Scientist: A loop tryptophan, next to a proline, stands out at this site on the blue (type 1) copper domain-containing protein from Nitrososphaerota. Our binder is a nanobody.

The target sequence, possibly one domain of the protein, is: MEEAPMEEAPMEEAPMEPETVEVSIPKGTSTPGCEANEKCFIPSTVTTSVGSTVIWTNDDSAAHTVTSGTAVNGPDGVFDSSILMSGKTFEHTFDEAGSYDYFCVVHPWMTGKVIVV

The starting nanobody is: QVQLVESGGGLVQAGGSLRLSCAASGATSSLFLITWFRQAPGKEREFVAAVWWKTGVTTYLPSVKGRFTISRDNAKNTVYLQMSSLKPEDTAVYYCGGFGRLGLSSPREKMYWGQGTQVTVSS

Structure prediction before any mutation:
């Protein structure tokens, strides 16, 4: 009575299916404070797969932007919602793996990140 | 640690041009970007344009793109907003804002504000 040895193959990184991920810009983010707890964009870090679409909704009353890059270096040209009015949405489909910082140009303390695997 | 002073506002006819200046002084090397905002009576403050101090990259409110140009003169620590094809709806107090570190080595960041300069566009 012996179990056959289980063959272990190296685990290949399984491709994730493309998905749609929602991010909120919540009320009250036009004044500083949300950055202390990474709550200016909710969720502040999204991890998703190549081919996925992220949809930002401005749930605040103030206008915002979703602009790839950092406040230190500025927009990097990967995506930019421009002025996103209250209640409006912006979406971007990520076709390449990588780490994508973004921020609000109007309120530069507001930052987020999308990690695409 | 940074002071921002706007100038160049005034009264201008529709279709005219005006150049605003934002002079930065103090610890200006801590600034990442300079932003122009405007506020019309009874309205919320509205983003107009920004320029990054280090790179010169610019961004604009869509309704002013093609009419307004933001630029910098690093030798004078001054940012300009060149406004052309002005319309009555451009009438507002224009504010210069700056975002940067509280000090060169500080992890803390701060938004700095100027006093504002009035732009009035007559029809």
């Amino acid at each position: 009575m012996e179990e056959a040895p289980m063959e272990e193959a190296p685990m290949e990184e399984a491709p994730m299916e493309p998905e749609t991920v929602e991010v909120s810009i919540p009320k009250g983010t036009s004044t500083p404070g949300c950055e202390a707890n990474e709550k200016c964009f909710i969720p502040s870090t999204v991890t998703t797969s190549v081919g996925s679409t992220v949809i930002w909704t401005n749930d605040d009353s103030a206008a915002h932007t979703v602009t790839s890059g950092t406040a230190v270096n500025g927009p990097d040209g990967v995506f930019d919602s421009s002025i996103l009015m209250s209640g409006k949405t912006f979406e971007h489909t990520f076709d390449e793996a990588g780490s994508y910082d973004y921020f609000c140009v109007v309120h530069p303390w507001m930052t987020g990140k999308v990690i695409v695997v | 640690q940074v002071q921002l002073v706007e100038s160049g506002g005034g009264l201008v006819q529709a279709g005219g041009s005006l150049r605003l200046s934002c002079a930065a002084s103090g610890a200006t090397s801590s600034l990442f970007l300079i932003t122009w905002f405007r506020q019309a009576p009874g309205k919320e403050r509205e983003f107009v344009a920004a320029v990054w101090w280090k790179t010169g990259v610019t961004t604009y409110l869509p309704s002013v793109k093609g009419r307004f140009t933001i630029s910098r003169d690093n030798a004078k620590n001054t940012v300009y907003l060149q406004m052309s094809s002005l319309k009555p709806e451009d009438t507002a107090v224009y504010y210069c804002g700056g975002f940067g570190r509280l000090g060169l080595s500080s992890p803390r960041e701060k938004m700095y504000w100027g006093q504002g300069t009035q732009v009035t566009v007559s029809s």

How do they meet?

Colleague: Every structure and outcome here is predicted, and none is measured. Numbering runs sequentially along each chain, without an antibody scheme. The binder's Trp52, in CDR2, hydrogen-bonds to the backbone of target Ala71 and lies against Asn73, Gly74, Pro75, Phe103 and Val105. Its CDR3 Phe99 meets target Pro108 and Trp109. From the framework, Phe37 and Phe47 cover target Val106, with Phe47 also reaching Val105, while Leu61 and Pro62 touch target Ile83.

Scientist: What does Trp52Val + Val57Ile do in the binder's CDR2?

Colleague: The mutant ranks far lower than the start, with no reliable pose. Binder Val57 originally rests on target Pro75, beside Trp52. Valine probably cannot fill the tryptophan's space, though either edit could contribute.

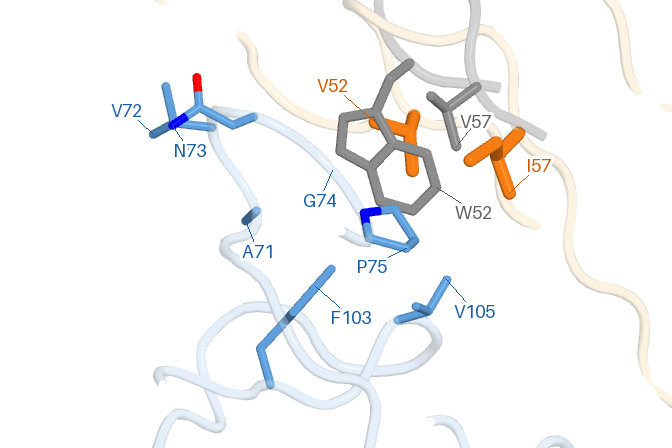
Trp52Val + Val57Ile near target Ala71, Pro75 and Phe103, with old side chains gray, new ones orange and target residues blue. Only one of the repeated predictions is pictured each time, with dashes for its possible hydrogen bonds; the text counts only contacts that most of the models share.

Scientist: And Phe32Tyr + Thr59Asp?

Colleague: The modelled interaction gets much weaker. In the start, CDR1 Phe32 touches target Ala71 and Val72, and CDR2 Thr59 touches target Val105. The mutant cannot be placed with confidence.

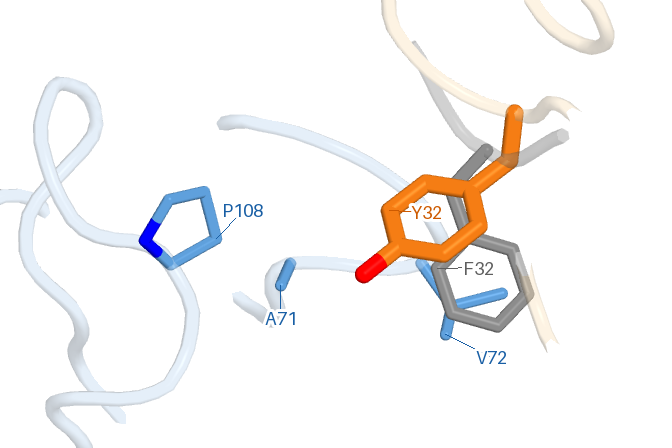
Phe32Tyr beside target Ala71, Val72 and Pro108.

Scientist: What about Phe32Tyr alone?

Colleague: It ranks about level. Tyrosine keeps the same contacts, and binder Met111 picks up target Pro32. That points to Thr59Asp in the previous pair, perhaps because a charge is costly to bury against valine.

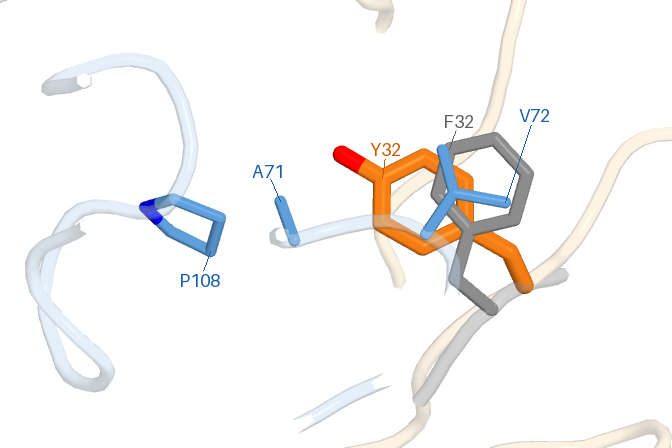
Phe32Tyr with target Ala71, Val72 and Pro108.

Scientist: How does Val57Thr fare?

Colleague: It ranks higher and becomes the best design so far. Threonine still rests on target Pro75, while binder Pro62 leaves target Ile83. A similarly shaped but more polar side chain may suit a partly exposed position, but the contacts don't settle it.

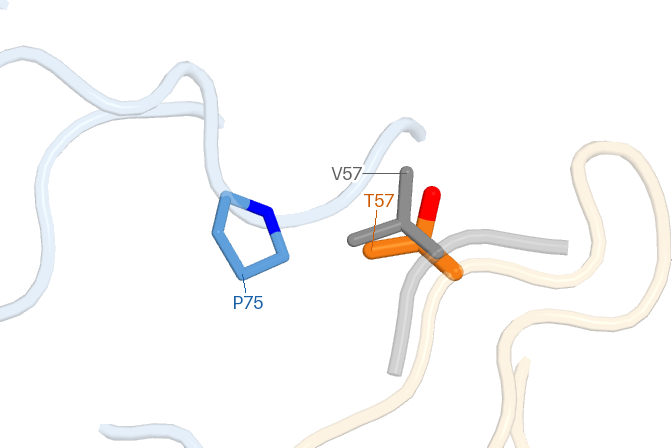
Val57Thr beside target Pro75.

Scientist: With Thr57 carried forward, what does Phe32Ser do?

Colleague: The modelled interaction becomes far weaker. Here the binder's phenylalanine covers target Ala71, Val72 and Pro108, whereas serine only grazes Ala71 and Val72. Binder Phe99 gains target Ala71, and binder Met111 loses target Trp109. Lost nonpolar packing is the likely cost.

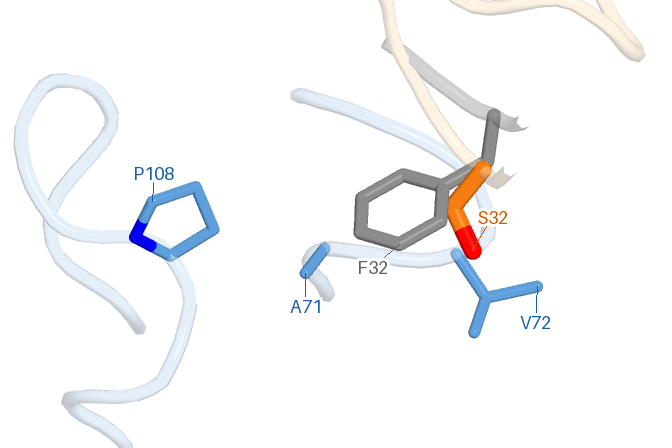
Phe32Ser near target Ala71, Val72 and Pro108.

Scientist: And Phe32Asn?

Colleague: It also ranks far lower. Asparagine hardly reaches target Ala71 and Val72 and loses Pro108, again suggesting that a small polar group cannot replace the ring.

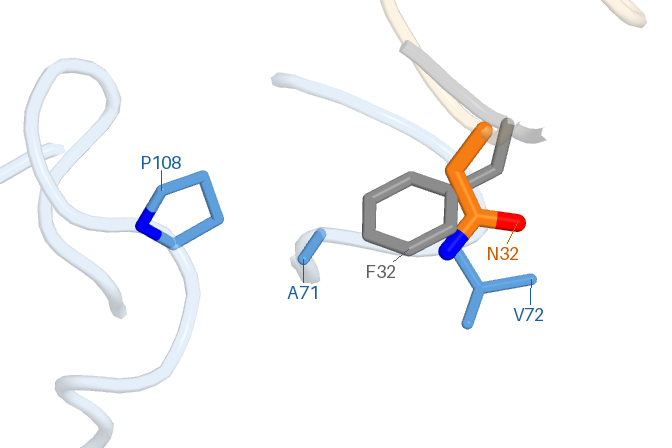
Phe32Asn near target Ala71, Val72 and Pro108.

Scientist: What happens with Phe32Leu + Thr59Ile?

Colleague: That mutant ranks lower. Leucine keeps only target Val72, while isoleucine holds target Val105 and adds Pro75. The added packing may not repay the ring's loss, but the edits aren't separated.

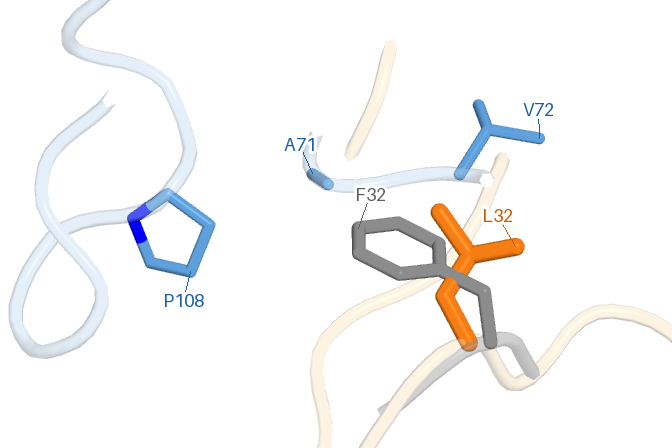
Phe32Leu with target Ala71, Val72 and Pro108.

Scientist: What about Glu109Tyr, in CDR3?

Colleague: The modelled interaction gets much weaker. The binder's glutamate only brushes target Pro32 and Trp109, whereas tyrosine lies against Pro108 and Trp109. Those closer contacts don't explain the drop.

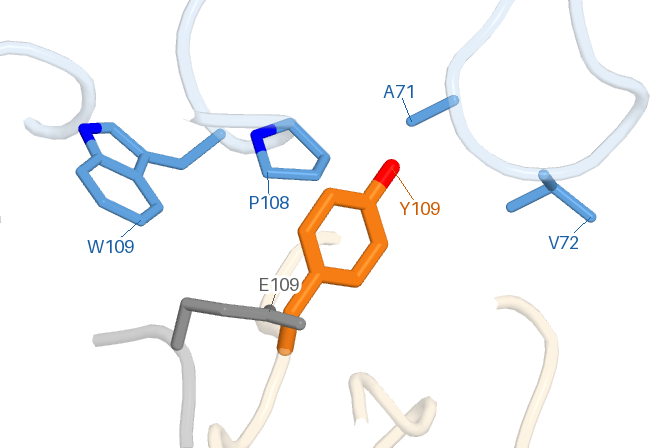
Glu109Tyr near target Pro108 and Trp109, with the old binder laid onto the new pose.

Scientist: And Phe32Trp?

Colleague: The ranking is essentially unchanged. Tryptophan keeps target Ala71 and Val72 but not Pro108. Binder Phe99 gains target Ala71, and binder Phe47 loses a contact with target Ile83. A larger ring seems tolerated, but the edit isn't kept.

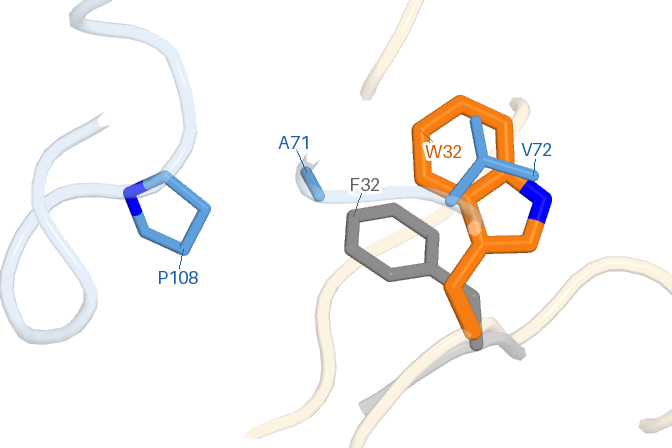
Phe32Trp beside target Ala71, Val72 and Pro108.

Scientist: How does Trp52Met + Glu109Pro do?

Colleague: It ranks far lower, and its pose is uncertain. Methionine lacks tryptophan's flat ring and hydrogen-bond donor, while proline, replacing a glutamate that scarcely meets the target, could distort CDR3. Either might be responsible.

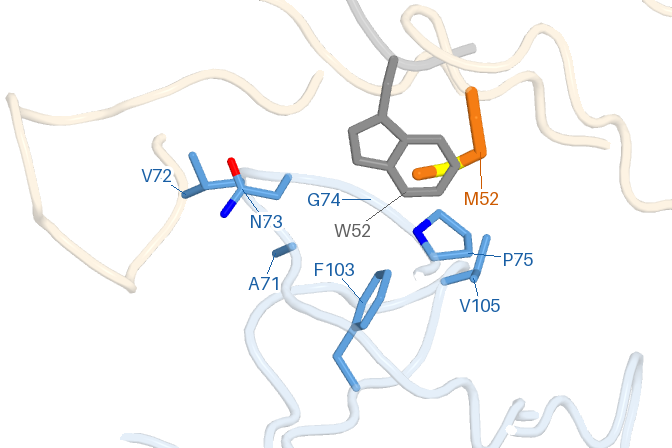
Trp52Met near target Ala71, Pro75, Phe103 and Val105.

Scientist: What of Phe99Tyr + Ser106Thr, both in CDR3?

Colleague: The modelled interaction stays about the same, so neither is kept. Binder Tyr99 retains target Pro108 and Trp109 and adds Ala71, while binder Thr106 loses serine's faint touch on target Glu35. Either ring appears to fit at 99.

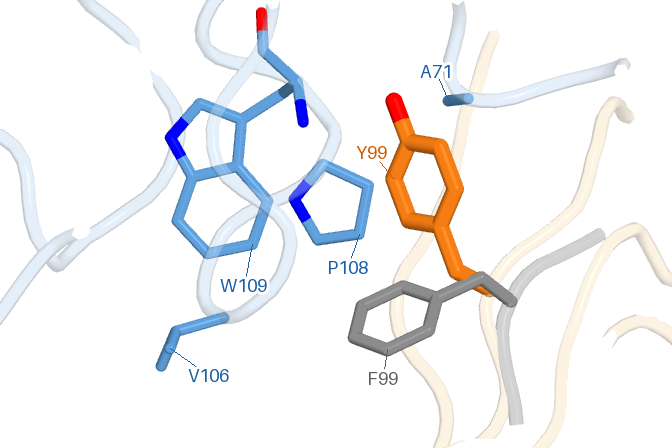
Phe99Tyr among target Ala71, Val106, Pro108 and Trp109.

Scientist: And Trp52Gln + Leu104Tyr?

Colleague: This mutant ranks far lower, with no dependable pose. Beforehand, CDR3 Leu104 only skims target Ala71, Val72, Pro108 and Trp109. Glutamine can donate a hydrogen bond but probably cannot reproduce tryptophan's broad packing, although the tyrosine may also matter.

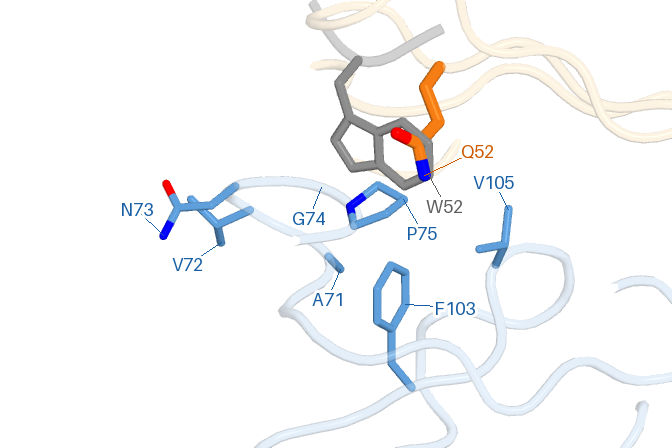
Trp52Gln near target Ala71, Pro75, Phe103 and Val105.

Scientist: What does Phe32Tyr + Lys110Tyr give?

Colleague: A stronger modelled interaction, making this the best design so far. Binder Tyr32 holds target Ala71 and Val72 but not Pro108, and CDR3 position 110 has no lasting target contact before or after. Binder Phe99 gains target Ala71, and binder Phe47 loses target Ile83. Phe32Tyr alone is neutral in the starting design, so Lys110Tyr may help indirectly, but the contacts don't show how.

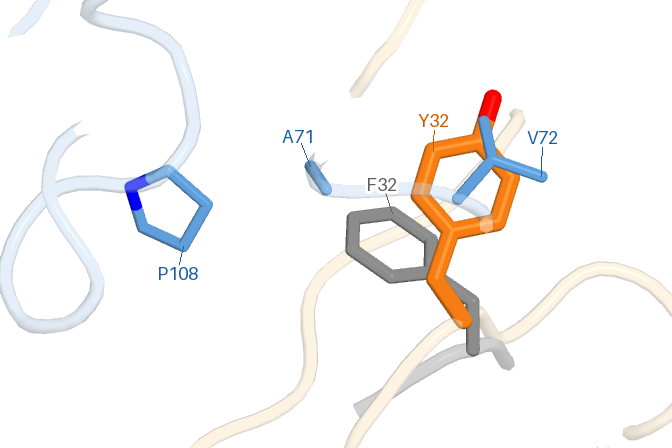
Phe32Tyr next to target Ala71, Val72 and Pro108.

Scientist: Keeping both tyrosines, what about Gly103Asp?

Colleague: It ranks about the same and is left behind. Neither residue at this CDR3 position stays in contact with the target, which may be why the charge is tolerated.

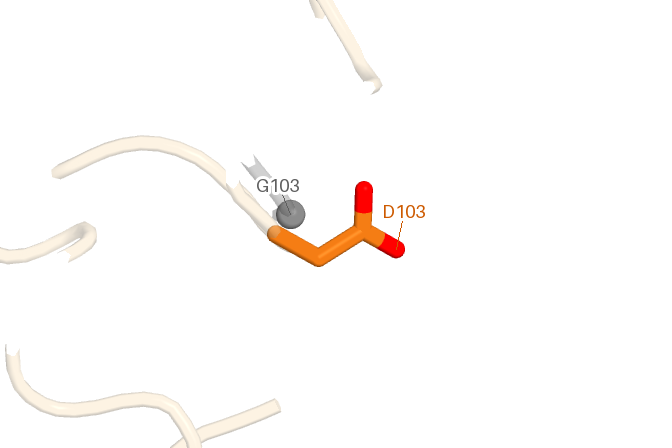
Gly103Asp, with no target residue close enough to draw.

Scientist: And Leu33Ser + Met111Tyr?

Colleague: The pair ranks higher, giving a new best design so far. In CDR1, serine gives up leucine's contact with target Pro108. In CDR3, tyrosine spans target Pro108 and Trp109, where methionine reaches only Trp109. Binder Trp52 and Thr55 now touch target Asn73, and Thr55 hydrogen-bonds to its backbone. An aromatic ring plausibly suits the proline and tryptophan, but neither edit can take sole credit.

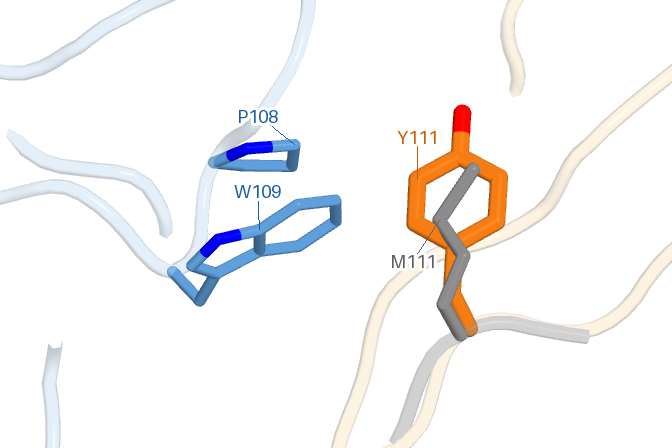
Met111Tyr beside target Pro108 and Trp109.

Scientist: From there, what does Leu104Arg + Glu109Tyr do?

Colleague: The modelled interaction gets weaker. Binder Leu104 and Glu109 now lack stable target contacts. Arginine adds none, while tyrosine reaches target Glu35 and Trp109, so the contacts leave the decline unexplained.

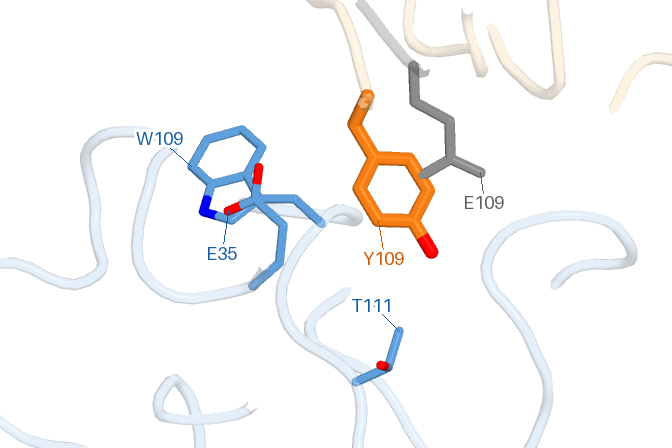
Glu109Tyr near target Glu35, Trp109 and Thr111.

Scientist: And Arg101Asp + Glu109Tyr?

Colleague: That ranks lower too. CDR3 position 101 has no consistent target contact either way, binder Tyr109 again meets target Glu35 and Trp109, and binder Phe99 loses target Ala71. Glu109Tyr is the likely liability, since it also ranks lower by itself in an earlier design.

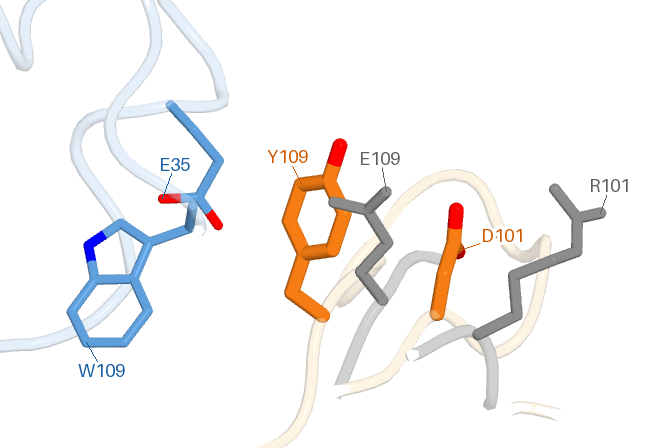
Arg101Asp + Glu109Tyr with target Glu35 and Trp109.

Scientist: Which design comes out best overall?

Colleague: The one carrying Phe32Tyr + Leu33Ser + Val57Thr + Lys110Tyr + Met111Tyr. It ranks far higher than the start, and its interface is predicted with confidence.

Its sequence is: QVQLVESGGGLVQAGGSLRLSCAASGATSSLYSITWFRQAPGKEREFVAAVWWKTGTTTYLPSVKGRFTISRDNAKNTVYLQMSSLKPEDTAVYYCGGFGRLGLSSPREYYYWGQGTQVTVSS

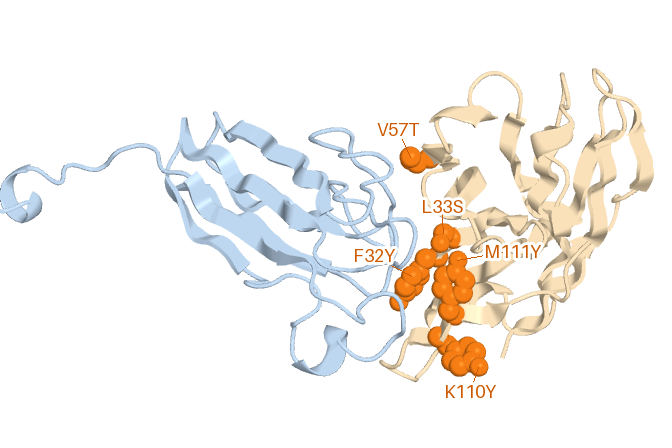
The whole final complex, with the target pale blue, the binder pale orange and side chains that differ from the start as orange spheres.

Scientist: So what does this target want from a binder?

Colleague: The predictions favor aromatic side chains against its largely nonpolar loops. Binder position 32 prefers a ring over target Ala71 and Val72, with phenylalanine, tyrosine and tryptophan about equal. Binder Trp52 combines broad packing with a hydrogen bond to the target backbone, and every mutant lacking it ranks far lower, though each carries another edit. Binder Phe99 and Tyr111 cover target Pro108 and Trp109, while framework Phe37, Phe47 and Leu61 together cover target Val105, Val106 and Ile83.

They also favor binder Thr57 at target Pro75 and an uncharged Thr59 at target Val105, with binder Thr55 bonding to the backbone of target Asn73. Binder Ser33 and Tyr110 belong to favorable pairs but have no clear contact role. The binder edits to avoid are small polar residues at 32, replacing Trp52, probably aspartate at 59, and tyrosine at 109, where added contact comes with a weaker modelled interaction.